# Fitting a nanobody to the strand and helices of RelE

The site on the addiction module toxin RelE from Sphingomonadaceae posed a mixed chemical problem. A short strand offered backbone hydrogen bonds, while neighboring helices set hydrophobic side chains among charged, mostly acidic ones. A nanobody had to cover the former without leaving buried charges unpaired. All structures and outcomes here are computational predictions, and none comes from an assay.

Target: MIDIQWSAPARLDLEAIDDRFSAIDLALADRIIDRIEQAGNFLCDHPSAGPKILSGAARKWRVRGAPYLLLYRVLPDRVEILRIRHDREDWDA

Starting nanobody: QVQLVESGGGLVQAGASLRLSCAASGSLVNQINPVMGWYRQAPGKQRELVAAIRGIRNETNYADSVKGRFTISRDRAKNMVYLQMNSLKPEDTAVYYCNFGVVVRGRGYESWGQGTQVTVSS

Modelled complex:
């Protein structure tokens, strides 16, 4: 059974995302946070789904329905979410 | 798992302040929705919730008897939770326990600290 872990930087990223969207619409923020968590849970079942980046130690995965990527790595017994980064598309659109 | 280490207890006079700290370590600290909190148990009484902090929005919950006097907070980067106890009363005398809980993919996990004694003299 592959567990999920969220690094300290990733947890801070999530807090910042929640702050940003809850200032606009609390229900929107809830949906975005839920989709991010669902993407992490998906990666526990499909750890190799995201393409490798950099030296191949980390992978990326686009969060469905939100403008975010999960940067993560696969360890023998777990998936570790390293960062939650904006996908670099225009945020104002 | 999670190990919890409390500190900051002691003997103080009524009206004084204390700050309790709880350091969490272990694999479960790396979860996004933990609940951390403080419970207390006075001699001959059941353990009762004092304060809890949960979620990414730091939602707090307090026992009625401490509301307005105690403040829970946490430092996610250091995996610390704090209880600032102001205007202490003799009835606050108890062993204070740090508590950690989290649900990960539908499975619940819980851990307790060893407790730290707080004694408030009149």
């Amino acid at each position: 059974m592959i567990d999920i872990q969220w690094s300290a930087p990733a947890r801070l990223d999530l807090e910042a995302i929640d702050d940003r969207f809850s200032a606009i619409d609390l229900a929107l923020a809830d949906r975005i946070i839920d989709r991010i968590e669902q993407a992490g849970n998906f990666l526990c079942d499909h750890p190799s789904a995201g393409p490798k980046i950099l030296s191949g130690a980390a992978r990326k995965w686009r969060v469905r329905g939100a403008p975010y990527l999960l940067l993560y790595r696969v360890l023998p017994d777990r998936v570790e979410i390293l960062r939650i980064r904006h996908d670099r598309e225009d945020w104002d659109a | 798992q999670v190990q919890l280490v409390e500190s900051g207890g002691g003997l103080v006079q009524a009206g004084a302040s204390l700050r309790l700290s709880c350091a969490a370590s272990g694999s479960l600290v790396n979860q996004i929705n933990p609940v951390m909190g403080w419970y207390r148990q006075a001699p001959g009484k059941q353990r009762e919730l004092v304060a809890a902090i949960r979620g990414i929005r730091n939602e707090t919950n307090y026992a009625d008897s401490v509301k307005g006097r105690f403040t829970i907070s946490r430092d996610r980067a250091k995996n610390m939770v704090y209880l600032q106890m102001n205007s202490l009363k003799p009835e606050d005398t108890a062993v204070y326990y740090c508590n950690f809980g989290v649900v990960v993919r539908g499975r619940g996990y819980e851990s307790w600290g060893q407790g730290t004694q707080v004694t408030v003299s009149s």

Numbering is sequential along each chain, with no antibody scheme applied. All mutations were in the binder.

## Design 1: I56→L

In CDR2, I56 lay against target L14, D18 and I33. With leucine there, the design scored above the start and became the running best. L56 kept those contacts and added target E15, perhaps because branching farther from the backbone suited this helical surface.

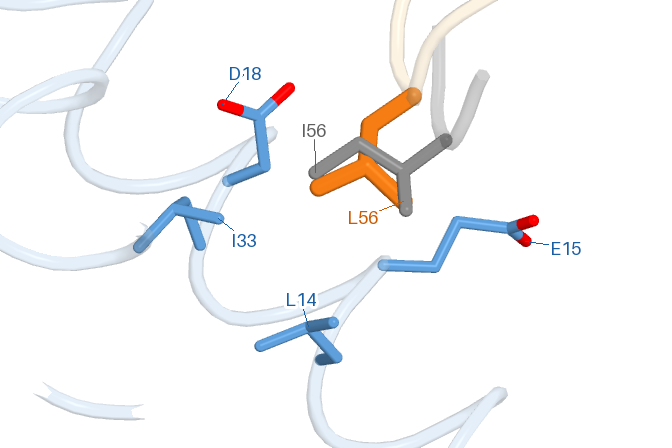
I56→L beside target L14, E15, D18 and I33, with the old side chain gray, the new one orange and target residues blue. Dashes in these pictures mark polar contacts in a single prediction; a bond that most other predictions lack is treated as absent in the text.

## Design 2: N33→R, V35→E, T60→I, V103→L

N33 in CDR1 grazed target E37, and the other three had no steady target contact. The design scored above the running best, and all four mutations were carried forward. R33 formed salt bridges with target D34 and E37. As the only new side chain engaging the target, it was the likeliest contributor, though it was not tested alone.

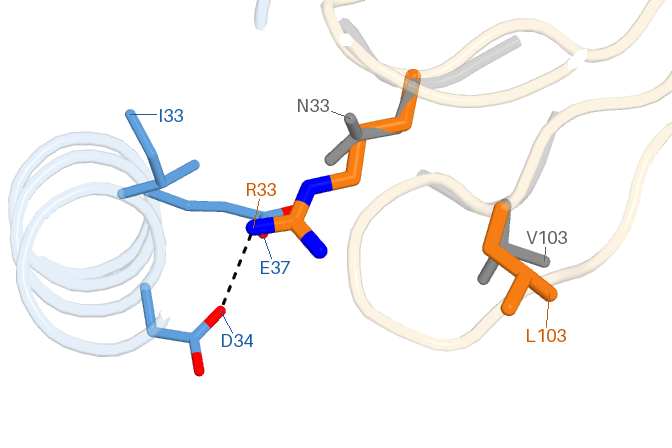
N33→R and V103→L, with target I33, D34 and E37.

## Design 3: R33→N, E35→V, L56→I, I60→T

R33 bridged target D34 and E37, L56 touched target L14, D18 and I33, and E35 and I60 had no steady partners. Reverting all four scored below the running best. The bridges disappeared and I56 lost target L14, either of which could explain the decline.

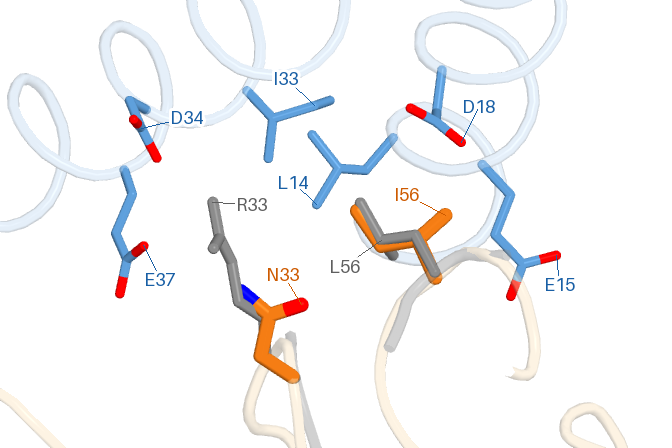
L56→I and R33→N, with target L14, D18, I33, D34 and E37.

## Design 4: S27→K, L28→K, R33→Y, R107→Y

In CDR1, the S27 backbone hydrogen-bonded to target Q5, L28 met target I2, and R33 held its acid pair. R107 in CDR3 brushed target M1. This combination fell far below the running best, with no reliable pose. Tyrosine could not replace R33's charge, but the cause remained unresolved.

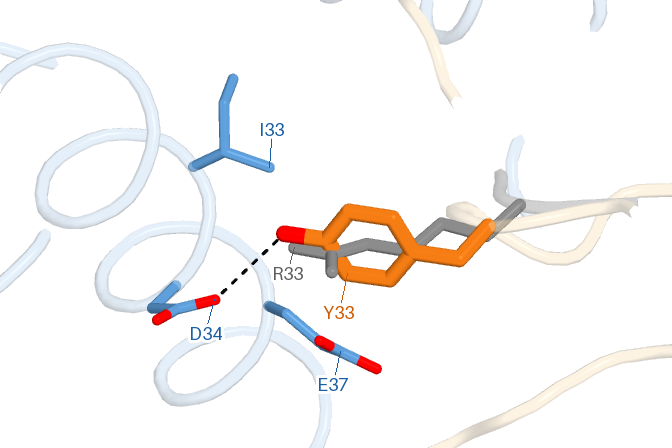
R33→Y, with target I33, D34 and E37.

## Design 5: L28→R, V29→W, N30→D, Y109→V

L28 and CDR3's Y109 both rested on target I2, while V29 grazed target R11. N30 touched target Q5 and hydrogen-bonded to R11 and, backbone to backbone, to W6. The result scored far below the running best. Binder D30 kept the backbone bond and formed a salt bridge with R11, but the other three had no steady contacts. Uncovering I2 may have outweighed the new bridge.

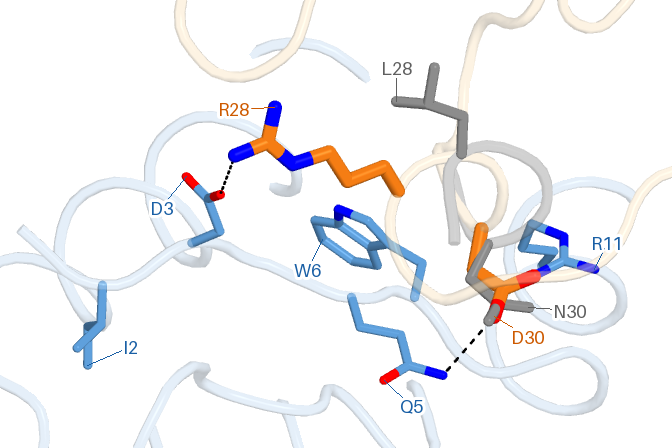
N30→D and L28→R, with target I2, Q5, W6 and R11.

## Design 6: N30→M

N30's partners were target Q5, W6 and R11. Methionine scored about level with the running best and was not retained. It preserved the Q5 contact and W6 backbone bond, while the R11 hydrogen bond and S27's bond to Q5 vanished. The backbone seemed to matter more here than the amide side chain.

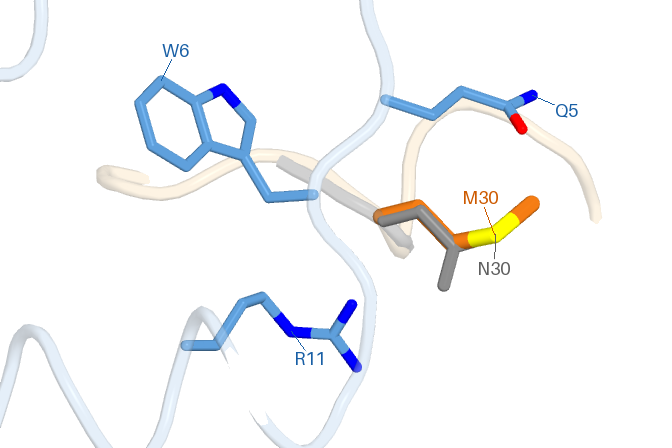
N30→M, with target Q5, W6 and R11.

## Design 7: S27→H, V29→E, Q31→L, R57→T

S27 bonded to target Q5, V29 brushed target R11, and Q31 hydrogen-bonded to the backbone of target I4. R57 in CDR2 lay against target L26 and bridged target D18 and D30. The design scored far below the running best and yielded no trustworthy pose. Removing both Q31's amide and R57's charge may have cost two polar anchors.

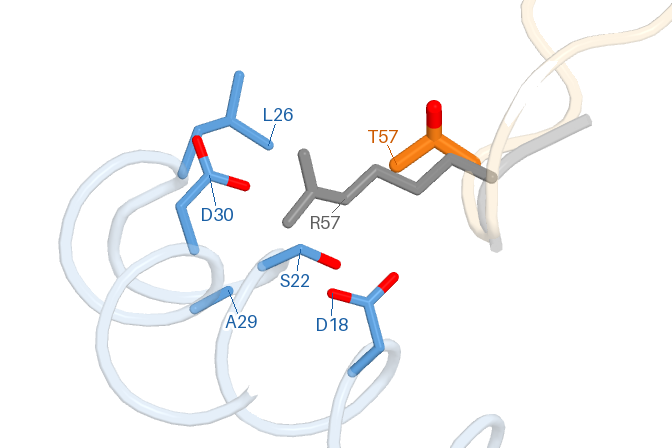
R57→T overlaid on the running best's pose, with target D18, L26 and D30.

## Design 8: L28→Y, N30→S, R105→A, Y109→D

L28 and Y109 covered target I2, and N30 engaged target Q5, W6 and R11. R105 in CDR3 lay along target I4, N41 and C44 and bridged D3 and D45. These mutations put the design far below the running best. The pose shifted, S30 barely reached W6 and R11, the other three lost steady contact, and Q31's bond to I4 broke. Too little apparently remained to hold the strand.

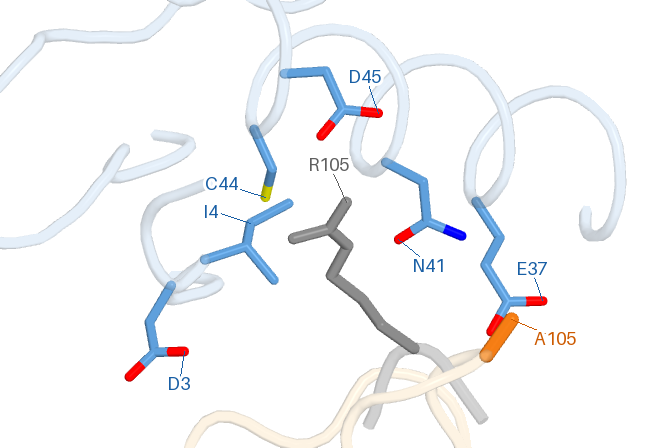
R105→A, with target D3, I4, N41, C44 and D45.

## Design 9: S27→D, L28→H, I32→R, R105→K

S27 met target Q5, L28 met target I2, and R105 bridged target D3 and D45. I32 in CDR1 nestled against target W6, L14 and E37. The variant scored far below the running best, and its placement was uncertain. A long, charged side chain beside W6 and L14 was one plausible cause.

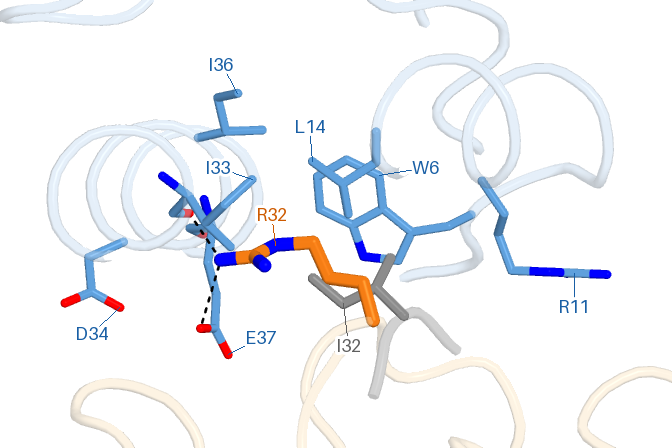
I32→R, with target W6, L14 and E37.

## Design 10: S27→T, N30→F, Q31→W, V104→W

S27, N30 and Q31 hydrogen-bonded along target I4 to W6, and V104 in CDR3 skimmed target I2 and I4. The design landed far below the running best. F30 kept the W6 bond, both tryptophans touched I4, and W104 also reached target N41 and C44. However, position 31 lost its hydrogen bond and R105 lost I4 and C44, suggesting that bulky rings displaced better interactions.

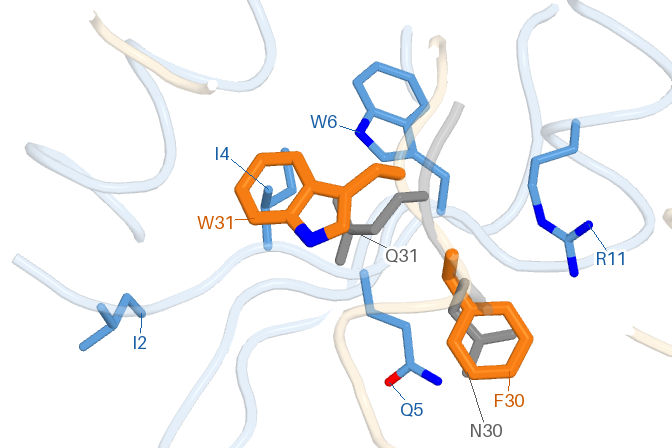
N30→F and Q31→W, with target I4, Q5, W6 and R11.

## Design 11: S27→I, V29→I, R105→K, Y109→I

S27 bonded to target Q5, V29 grazed target R11, Y109 covered target I2, and R105 spanned target D3 and D45. Together the mutations scored far below the running best. I27 kept the backbone bond, but I29 and I109 had no steady partners and K105 touched only target N41. Lysine's charge apparently could not stand in for arginine's broad guanidinium group, although the lost I2 contact may also have counted.

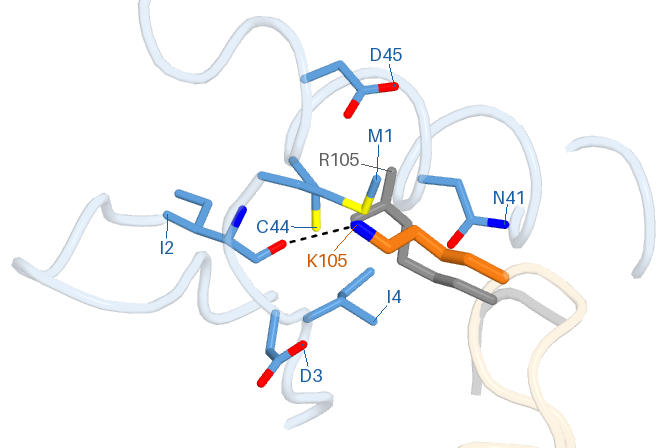
R105→K, with target D3, I4, N41, C44 and D45.

## Design 12: I32→V

I32 sat against target W6, L14 and E37. Shortening it to valine scored below the running best. The partners were unchanged and so did not explain the drop; one carbon fewer probably filled the space less snugly.

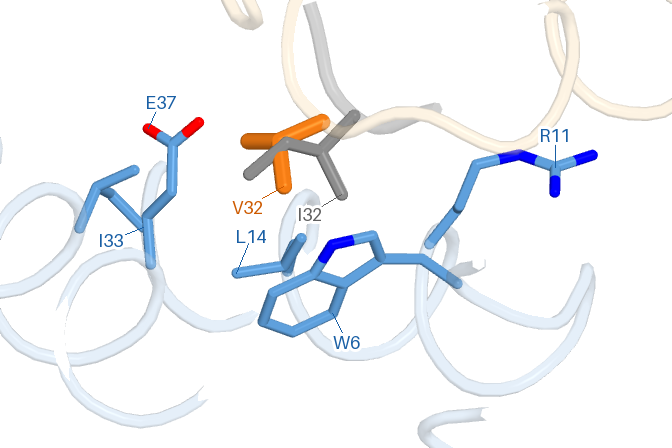
I32→V, with target W6, L14 and E37.

## Design 13: R33→V, L56→F, R57→S, V104→S

R33 and R57 each bridged two target acids, L56 touched target L14, D18 and I33, and V104 skimmed target I2 and I4. The score was far below that of the running best, with no dependable pose. Losing both arginines from the acidic helices was a likely reason, though phenylalanine's bulk could have contributed.

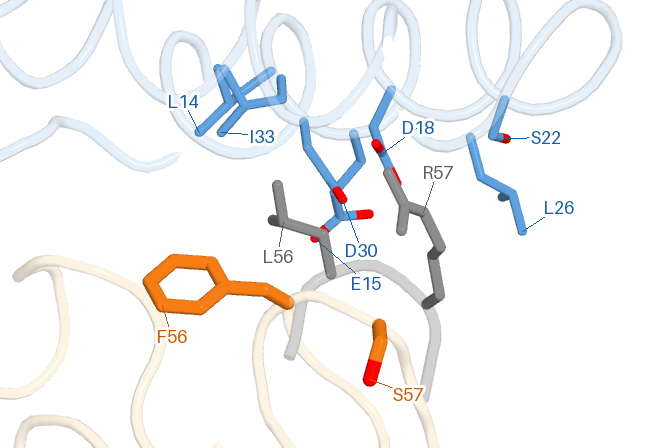
L56→F and R57→S overlaid on the running best's pose, with target L14, D18, D30 and I33.

## Design 14: S27→T

The S27 backbone hydrogen-bonded to target Q5. Threonine left the score essentially unchanged and was not kept. T27 only brushed Q5, so that bond appeared dispensable.

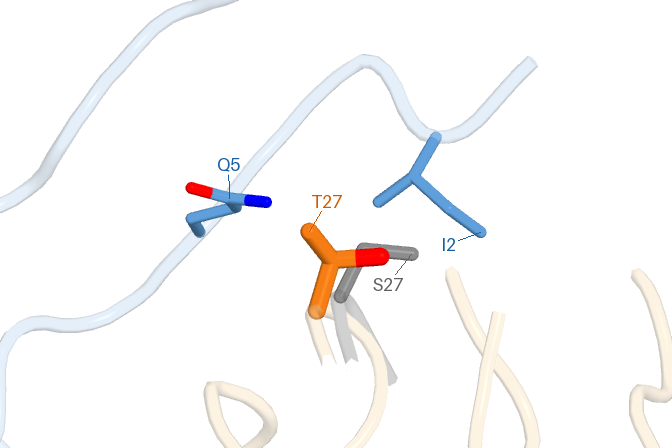
S27→T, with target I2 and Q5.

## Design 15: P34→I, V104→A, G106→D, G108→V

V104 lightly touched target I2 and I4, while P34 in CDR1 and both CDR3 glycines lacked steady contacts. This design scored above the running best and replaced it. Of the new residues only A104 engaged the target, at I2. Elsewhere, Q31 gained target I2, R33 settled against target E37 and L56 regained target E15, while S27 lost its Q5 bond. Changing a proline and two glycines may have reshaped the loops, but no mutation could be credited individually.

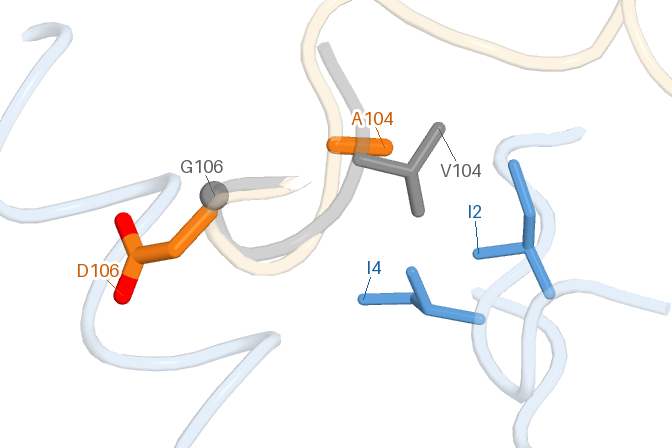
V104→A and G106→D, with target I2 and I4.

## Design 16: S27→N, N30→R, I32→V, R33→Q

S27 now only grazed target Q5. N30 bonded to target Q5, W6 and R11, I32 met target W6, L14 and E37, and R33 bridged target D34 and E37. The variant scored far below the running best. R30 paired with target D3 but lost the W6 backbone bond, and Q33 made no salt bridges. L28 and Q31 also left the target's I2 and I4, suggesting that CDR1 had slipped along the strand.

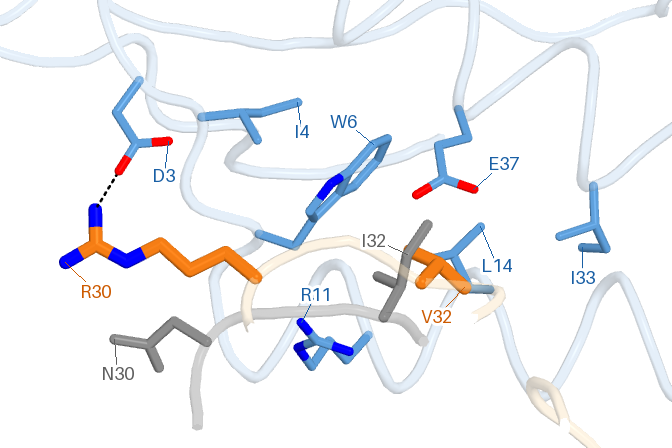
I32→V and N30→R, with target D3, W6, R11, L14 and E37.

## Design 17: Q31→I

Q31 touched target I2 and hydrogen-bonded to the backbone of target I4. This single mutation scored far below the running best and left no credible pose. Isoleucine's side chain cannot hydrogen-bond, so the glutamine amide probably anchored the loop, consistent with the designs carrying leucine or tryptophan there.

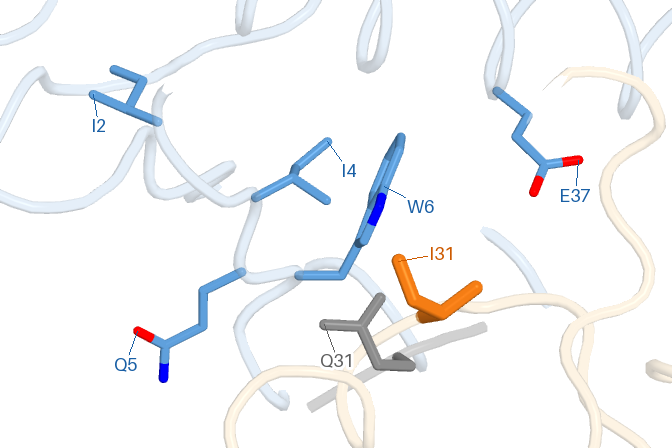
Q31→I, with target I2, I4 and Q5.

## The final design

Design 15 was the overall best, scoring far above the start with a confidently predicted interface. It carried N33→R, P34→I, V35→E, I56→L, T60→I, V103→L, V104→A, G106→D and G108→V.

Final nanobody: QVQLVESGGGLVQAGASLRLSCAASGSLVNQIRIEMGWYRQAPGKQRELVAAIRGLRNEINYADSVKGRFTISRDRAKNMVYLQMNSLKPEDTAVYYCNFGVLARDRVYESWGQGTQVTVSS

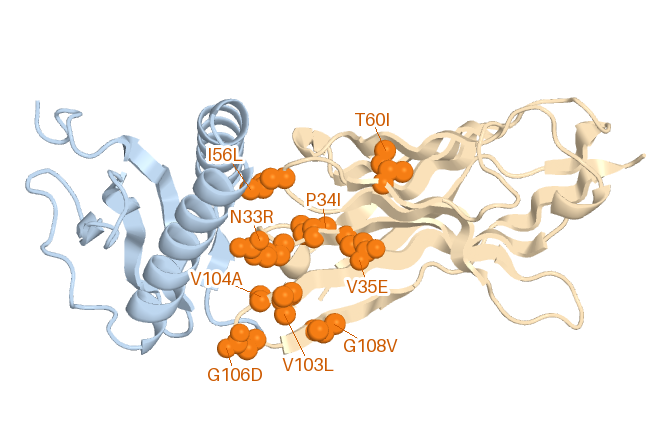
The final complex, with the target pale blue, the binder pale orange and side chains that differ from the start as orange spheres.

## What this target wants from a binder

Along the strand, the predictions favored glutamine at binder position 31 to bond with the target's I4 backbone, and a backbone at position 30 paired with target W6. Binder L28, A104 and Y109 gave target I2 a hydrophobic cover. On the helices, isoleucine at position 32 suited target W6 and L14, and leucine at 56 suited target L14 and I33.

Around those contacts, the predictions favored arginines facing target acids: R33 for D34 and E37, R57 for D18 and D30, and R105 for D3 and D45, with framework R76 pairing with E15. Support for these came from contacts and combined mutations only.

Single mutations suggested tolerance for threonine at 27 and methionine at 30, but argued against shrinking I32 or replacing Q31 with a hydrophobe. Combined mutations that stripped arginines, uncovered target I2 or crowded the strand with aromatic rings were also disfavored in the predictions.